Target, XRE transcriptional regulator: MTLKDFRIISGIKAKKIAEILGISRAQLNNLEKGIYRLSKLKIEKLCEVYSVKEEDILQAWEESKDEQLRKRIK

Starting nanobody (VHH), numbered sequentially: EVQLVESGGGLVQPGGSLTLSCAASGFTFSSFPLAWYRQAPGKKRELVAGISSRGSRYYMDSVKGRFTISRDNAKNSVYLQMNSLRAEDTAVYYCAALNDDDDADNYWGQGTLVTVSS

In silico complex, binder last:
């Protein structure tokens, strides 16, 4: 599960997630690509919103980075 | 017209099993992430299990090891196998097909009731 996968499955719009995190929609897109690191506060907010554990968010962020690298190589 | 039709709900004793099915039509099924949600009386709707278009699966902690989500793209169907059912699993279960476009609505089924009681 990537970060984008969690958001999509949650049913919450990207605009709303960006609002909750205090960032723009564009910044959310880059965060979901694994480009920007996740602060502790953002991790906590995502855990609450997606109803998942911190380890799930950290793994999803790592998977998002790996997916982005695979797209660039191909 | 997009349709999602849940079936398989019912009354079951604790420790029992049920299989929920969701038949979909009116959209390109293989392209959509699919999910099962549930809502118990007086509670918020919660995500139970999800499956991405790539086949990645998610489960809420309380159902891990007991529930299995699967999809059959040839039959345009998504399933939830529920084993070792508990009273707290009692809820209306909803199938959803989830848009990754923020401007598009998600698609929802009508719900199927699962009651776990002695």
């Amino acid at each position: 599960m990537t970060l984008k996968d969690f958001r999509i499955i949650s049913g919450i719009k990207a605009k709303k997630i960006a609002e909750i995190l205090g960032i723009s929609r564009a910044q959310l897109n880059n965060l979901e690509k694994g480009i920007y690191r996740l602060s502790k506060l953002k991790i906590e907010k995502l855990c609450e919103v997606y109803s998942v554990k911190e380890e799930d968010i950290l793994q999803a962020w790592e998977e998002s980075k790996d997916e982005q690298l695979r797209k660039r190589i191909k | 017209e997009v349709q999602l039709v849940e079936s398989g709900g019912g009354l079951v004793q604790p420790g029992g099993s049920l299989t929920l099915s969701c038949a979909a039509s009116g959209f390109t099924f293989s392209s959509f992430p699919l999910a099962w949600y549930r809502q118990a009386p007086g509670k918020k709707r919660e995500l139970v299990a999800g499956i991405s278009s790539r086949g990645s699966r998610y489960y809420m902690d309380s159902v891990k090891g007991r529930f299995t989500i699967s999809r059959d793209n040839a039959k345009n169907s998504v399933y939830l196998q529920m084993n070792s059912l508990r009273a707290e699993d009692t809820a209306v279960y909803y199938c959803a097909a989830l848009n990754d476009d923020d401007d598009a609505d998600n698609y929802w089924g009508q719900g199927t009731l699962v009651t776990v009681s002695s």

All structures and binding effects here come from computational predictions of the complex, not from measurements.

## Candidate 1

Problem: With the starting nanobody as the template, what does R54K+Y58P in CDR2 do?

Solution: The pair is expected to hurt, so the template stays. Neither design docks reliably, leaving no contacts to explain why.

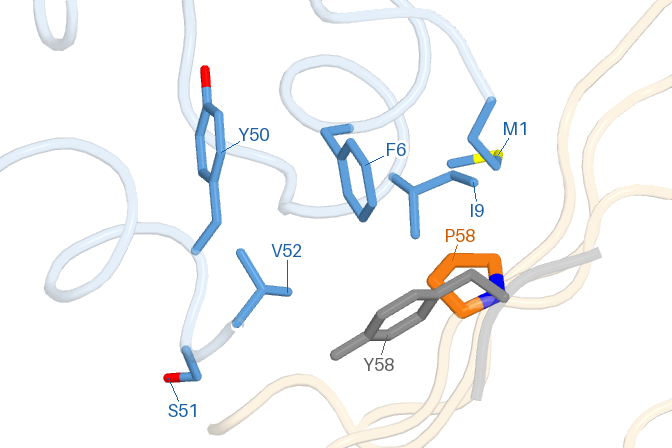
Y58P near target M1, F6 and V52, with the old side chain gray, the new one orange and target residues blue. Here and below, any dashes link polar atoms that lie close in one sampled model; a bond that most other predictions lack is treated as absent in the text.

## Candidate 2

Problem: How does L98F+D100S in CDR3 fare?

Solution: Predicted affinity is far higher, and this becomes the template. A credible pose emerges, with F98 against target I8, I9 and G11, and S100 against target I8. An aromatic ring plausibly suits this nonpolar patch, though the swaps are not tested separately.

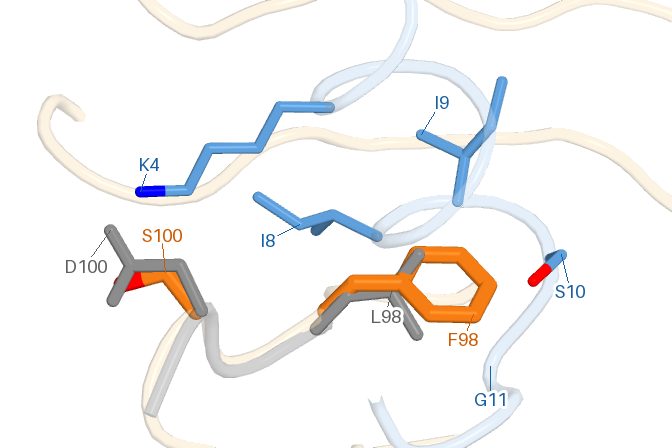
L98F+D100S with target K4, I8, I9 and G11.

## Candidate 3

Problem: What follows from S52D+F98Y, spanning CDR2 and CDR3?

Solution: This is expected to hurt badly and is dropped. Binder S52 only grazes the target, whereas D52 hydrogen-bonds to the target's M1 backbone but sits near its like-charged D5. Y98 retains only target I8, the pose shifts, and binder R54 loses its salt bridges to target D5 and E67. Charge repulsion and the added hydroxyl may both contribute.

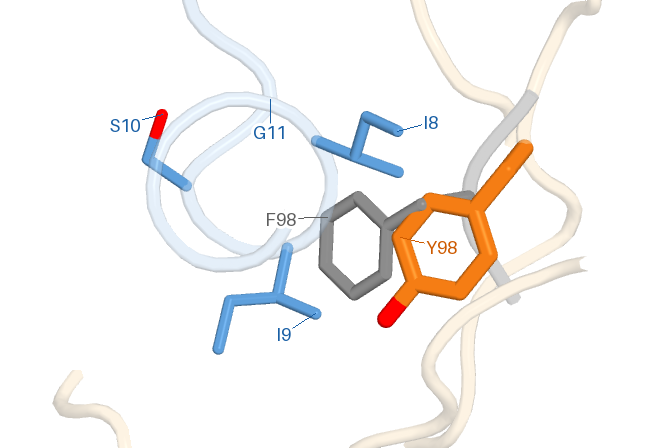
F98Y beside target I8 through G11.

## Candidate 4

Problem: What is the effect of R54S+F98W?

Solution: Predicted affinity is lower, so the template stands. S54 gives up arginine's salt bridges. W98 lies against target I8 and I9 and hydrogen-bonds to the I8 backbone, but loses G11, suggesting the larger ring fits differently.

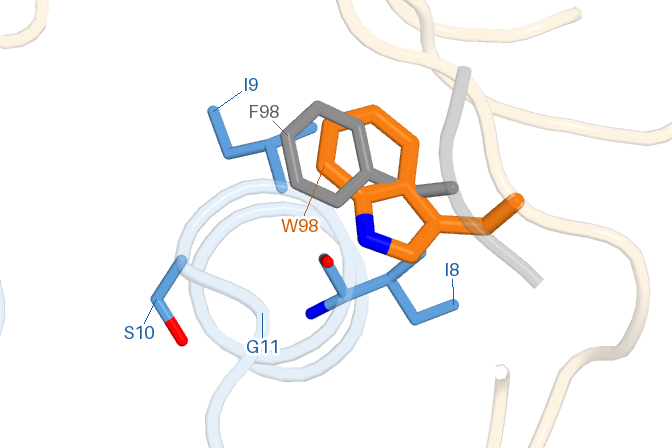
F98W with target I8 through G11.

## Candidate 5

Problem: How does CDR3 respond to N99F+S100D?

Solution: The swaps are expected to help, and both enter the template. Where N99 only brushes target I8, F99 makes a backbone hydrogen bond to target K13. The restored D100 trades packing against I8 for salt bridges to target K4 and R7, a natural match of charges. Binder P33 and A35 gain contact with target I9, although R54 loses its bridge to target D5.

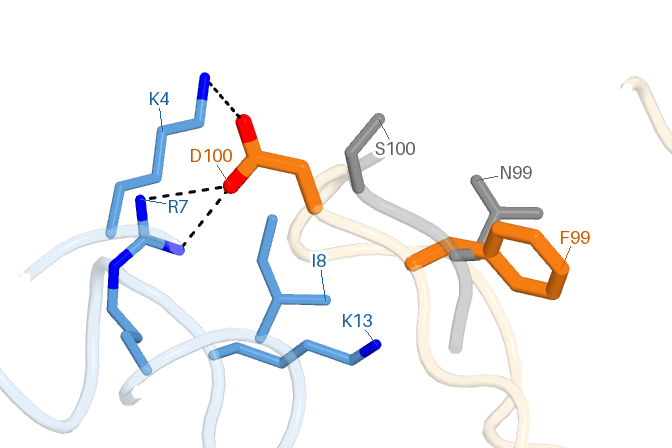
N99F+S100D among target K4, R7, I8 and K13.

## Candidate 6

Problem: What happens with G50P+S56D in CDR2?

Solution: Predicted affinity is much lower, and neither swap stays. Binder P50 rests on target M1 and I9, which glycine hardly reaches. Binder D56 replaces serine's hydrogen bond to the M1 backbone with a negative charge near target D5. Repulsion, proline's rigidity or both could be responsible.

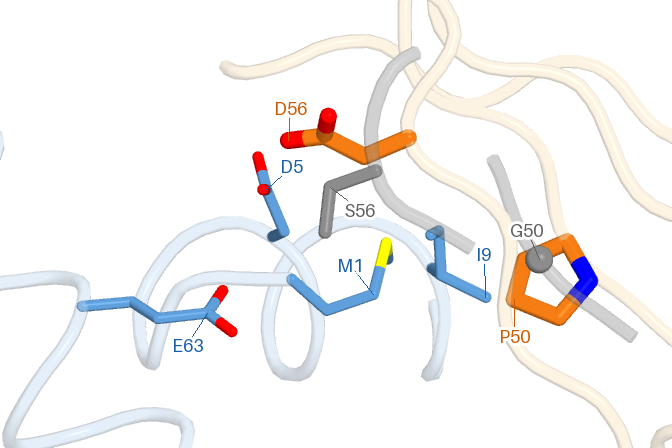
G50P+S56D near target M1, D5, I9 and E63.

## Candidate 7

Problem: What if F98I+F99I replaces these CDR3 rings with branched chains?

Solution: It is expected to hurt severely and is discarded. No dependable pose remains to preserve F98's packing on target I8 through G11 or F99's bond to target K13. Isoleucine is also hydrophobic, so shape probably matters.

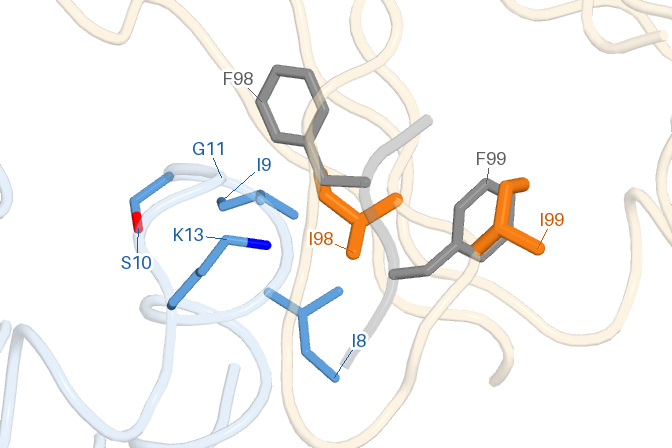
F98I+F99I with target I8 through G11 and K13.

## Candidate 8

Problem: Where does L34M+Y58H, in CDR1 and CDR2, lead?

Solution: Predicted affinity is about the same, and the template is kept. Either residue at binder position 34 only skims target I9. Y58 lies against target F6, V52 and D56, while H58 keeps just F6. A new hydrogen bond from binder Y37 to the target's S10 backbone may compensate.

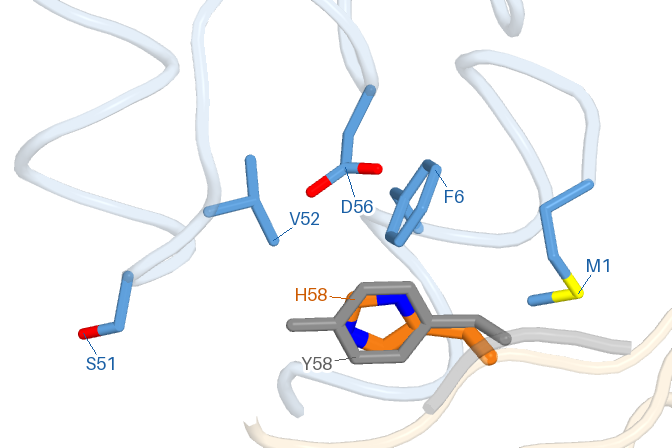
Y58H beside target F6, V52 and D56.

## Candidate 9

Problem: How does Y58N+F98Y compare with the template?

Solution: Its predicted affinity is far lower, so it is set aside. The nanobody has no reliable placement. Both swaps add polarity where the template's rings meet largely nonpolar target surface, a possible cause that contacts cannot confirm.

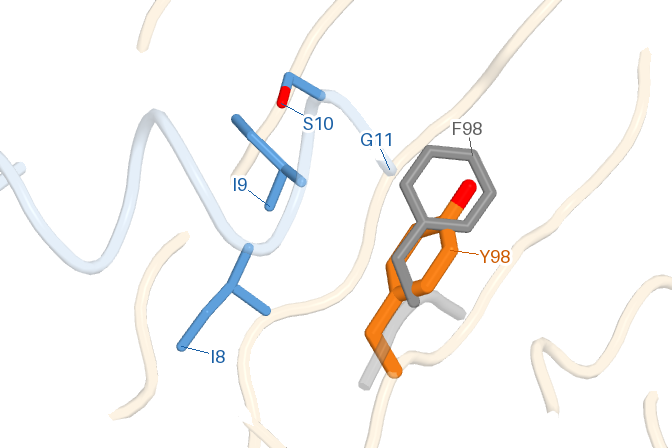
F98Y alongside target I8 through G11.

## Candidate 10

Problem: What comes of L34W+Y58R?

Solution: The pair is expected to hurt greatly and is not kept. W34 still scarcely reaches target I9. R58 leaves tyrosine's partners to contact target M1 and hydrogen-bond to the target's Y50 backbone. Binder A35 and F98 lose target I9 and S10, respectively, hinting at wider disruption.

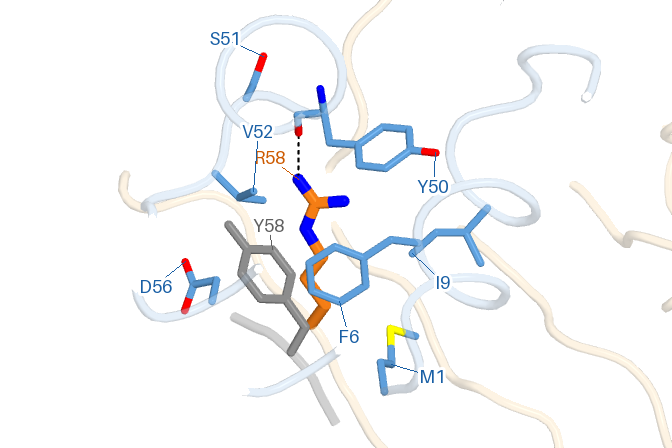
Y58R among target M1, F6, Y50, V52 and D56.

## Candidate 11

Problem: What does A35W+F98T do across CDR1 and CDR3?

Solution: Predicted affinity is much lower, leaving the template in place. A35 and F98 both touch target I9, whereas the variant has no trustworthy pose. Tryptophan may crowd that spot, and threonine may cover too little of it.

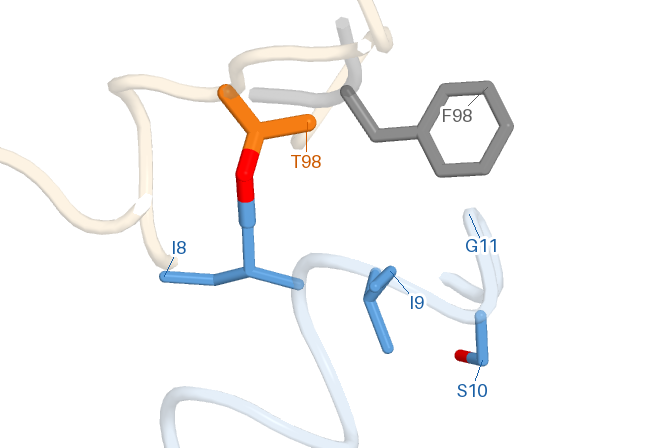
F98T near target I8 through G11.

## Candidate 12

Problem: How do the charge changes in R54D+D102G play out?

Solution: They are expected to hurt and are dropped. Neither new residue holds a stable target contact. Gone are R54's salt bridge to target E67, D102's bridge to target R25, and its hydrogen bonds to the target's A14 and K15 backbone. Losing these polar links probably explains the decline.

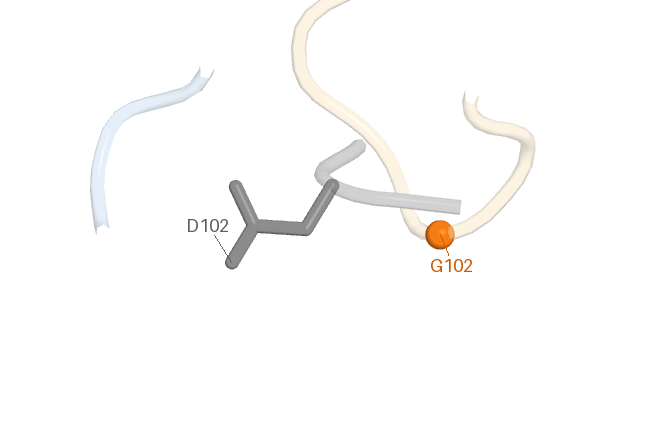
D102G with the old binder overlaid on the new pose and no target residue near enough to draw.

## Candidate 13

Problem: What results from P33M+S52T in CDR1 and CDR2?

Solution: Predicted affinity is far lower, and the template stays. M33 keeps proline's contacts with target I8 and I9, and both new residues press on target D5. Meanwhile binder S56 loses its bond to target M1, and Y58 loses target D56. The extra bulk may displace CDR2.

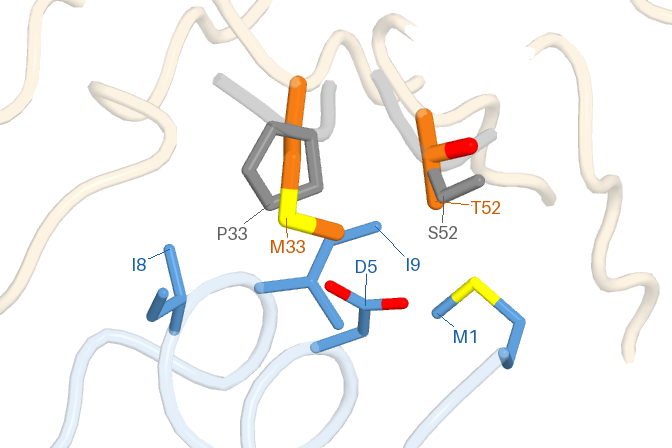
P33M+S52T with target M1, D5, I8 and I9.

## Candidate 14

Problem: What if R54S+R57T removes these CDR2 arginines?

Solution: Predicted affinity is essentially unchanged, so the template remains. Binder position 57 only grazes target M1 either way. S54 loses the salt bridge to target E67 but also escapes the like charge of target R70, and these effects may cancel.

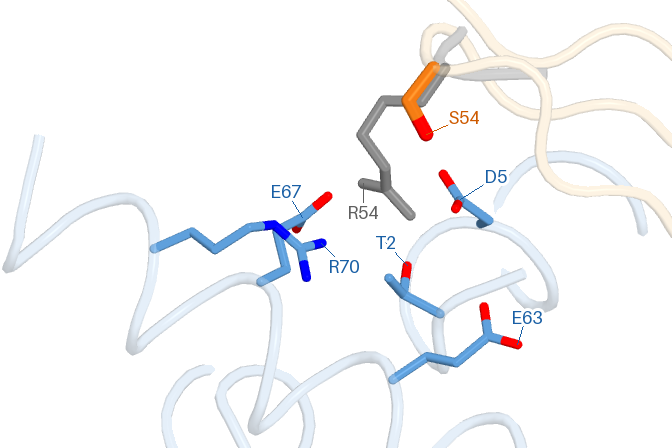
R54S near target D5, E63, E67 and R70.

## Candidate 15

Problem: How does G50N+Y58D fare in CDR2?

Solution: It is expected to hurt considerably and is discarded, with no convincing pose emerging. Asparagine may crowd the space near target M1 and I9, while aspartate would replace tyrosine's packing with a negative charge near target D56.

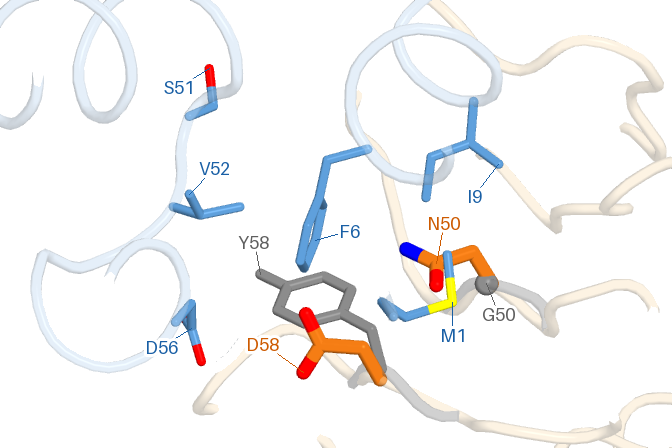
G50N+Y58D overlaid on the template's pose, with target M1, F6, I9, V52 and D56.

## Candidate 16

Problem: What is the effect of F32L+L34M in CDR1?

Solution: Predicted affinity is higher, and both swaps join the template. F32 has no lasting target contact, L32 just brushes target I8, and position 34 still only skims target I9. These contacts do not explain the gain.

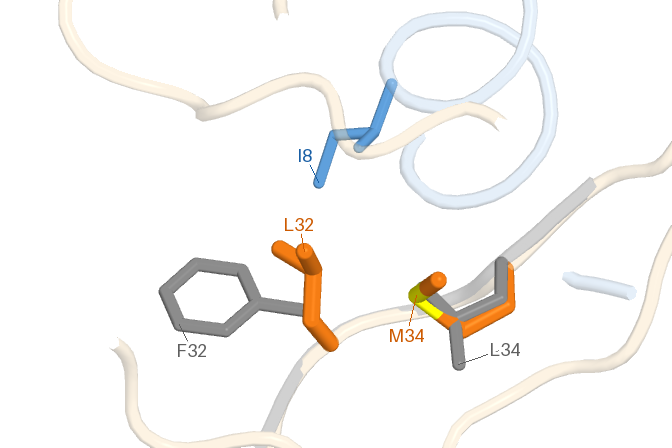
F32L+L34M beside target I8.

## Candidate 17

Problem: What does R54S+F98L do to this template?

Solution: The combination is expected to hurt and is not adopted. S54 again loses target E67, while L98 keeps target I8, I9 and G11 but loses S10. Since R54S is tolerated in candidate 14, the missing ring is the likelier cause.

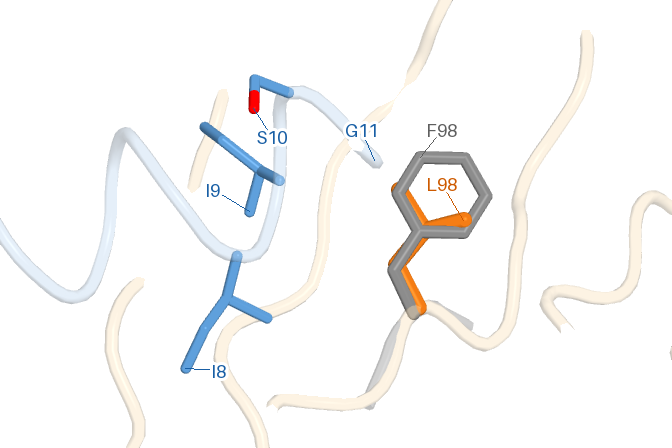
F98L with target I8 through G11.

## What the predictions favor

The best design is candidate 16, which carries F32L+L34M+L98F+N99F and has far higher predicted affinity than the start.

Final sequence: EVQLVESGGGLVQPGGSLTLSCAASGFTFSSLPMAWYRQAPGKKRELVAGISSRGSRYYMDSVKGRFTISRDNAKNSVYLQMNSLRAEDTAVYYCAAFFDDDDADNYWGQGTLVTVSS

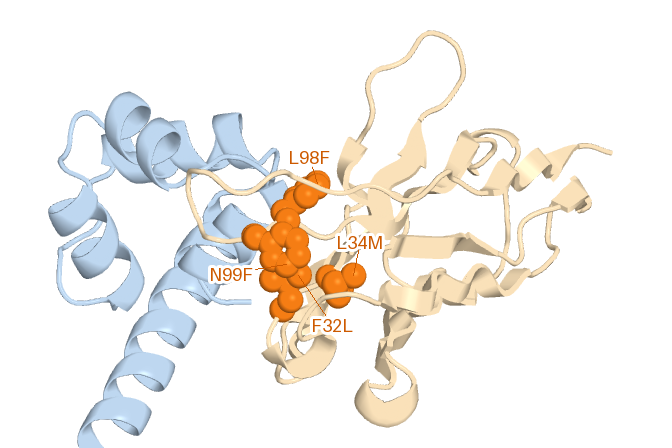
The final complex, with the target pale blue, the binder pale orange and side chains changed from the start as orange spheres.

The predictions favor a nonpolar center around target I8 and I9, covered by binder F98, compact P33 and A35, and framework L47. Every candidate replacing F98 fares worse, though always alongside another swap. Binder position 58 appears to need a ring against target F6, with tyrosine retained and histidine tolerated.

Around that center, the models favor acidic binder residues facing basic target ones: D100 toward K4 and R7, D102 toward R25, and D61 toward K53. Backbone hydrogen bonds from binder F99 and A104 hold target K13. Binder L32 and M34 are favored together for unclear reasons, while R54 looks dispensable.

The predictions argue against acidic side chains near target D5, added bulk at binder positions 33 to 35 and 50, and giving up the ring at 58 or 98.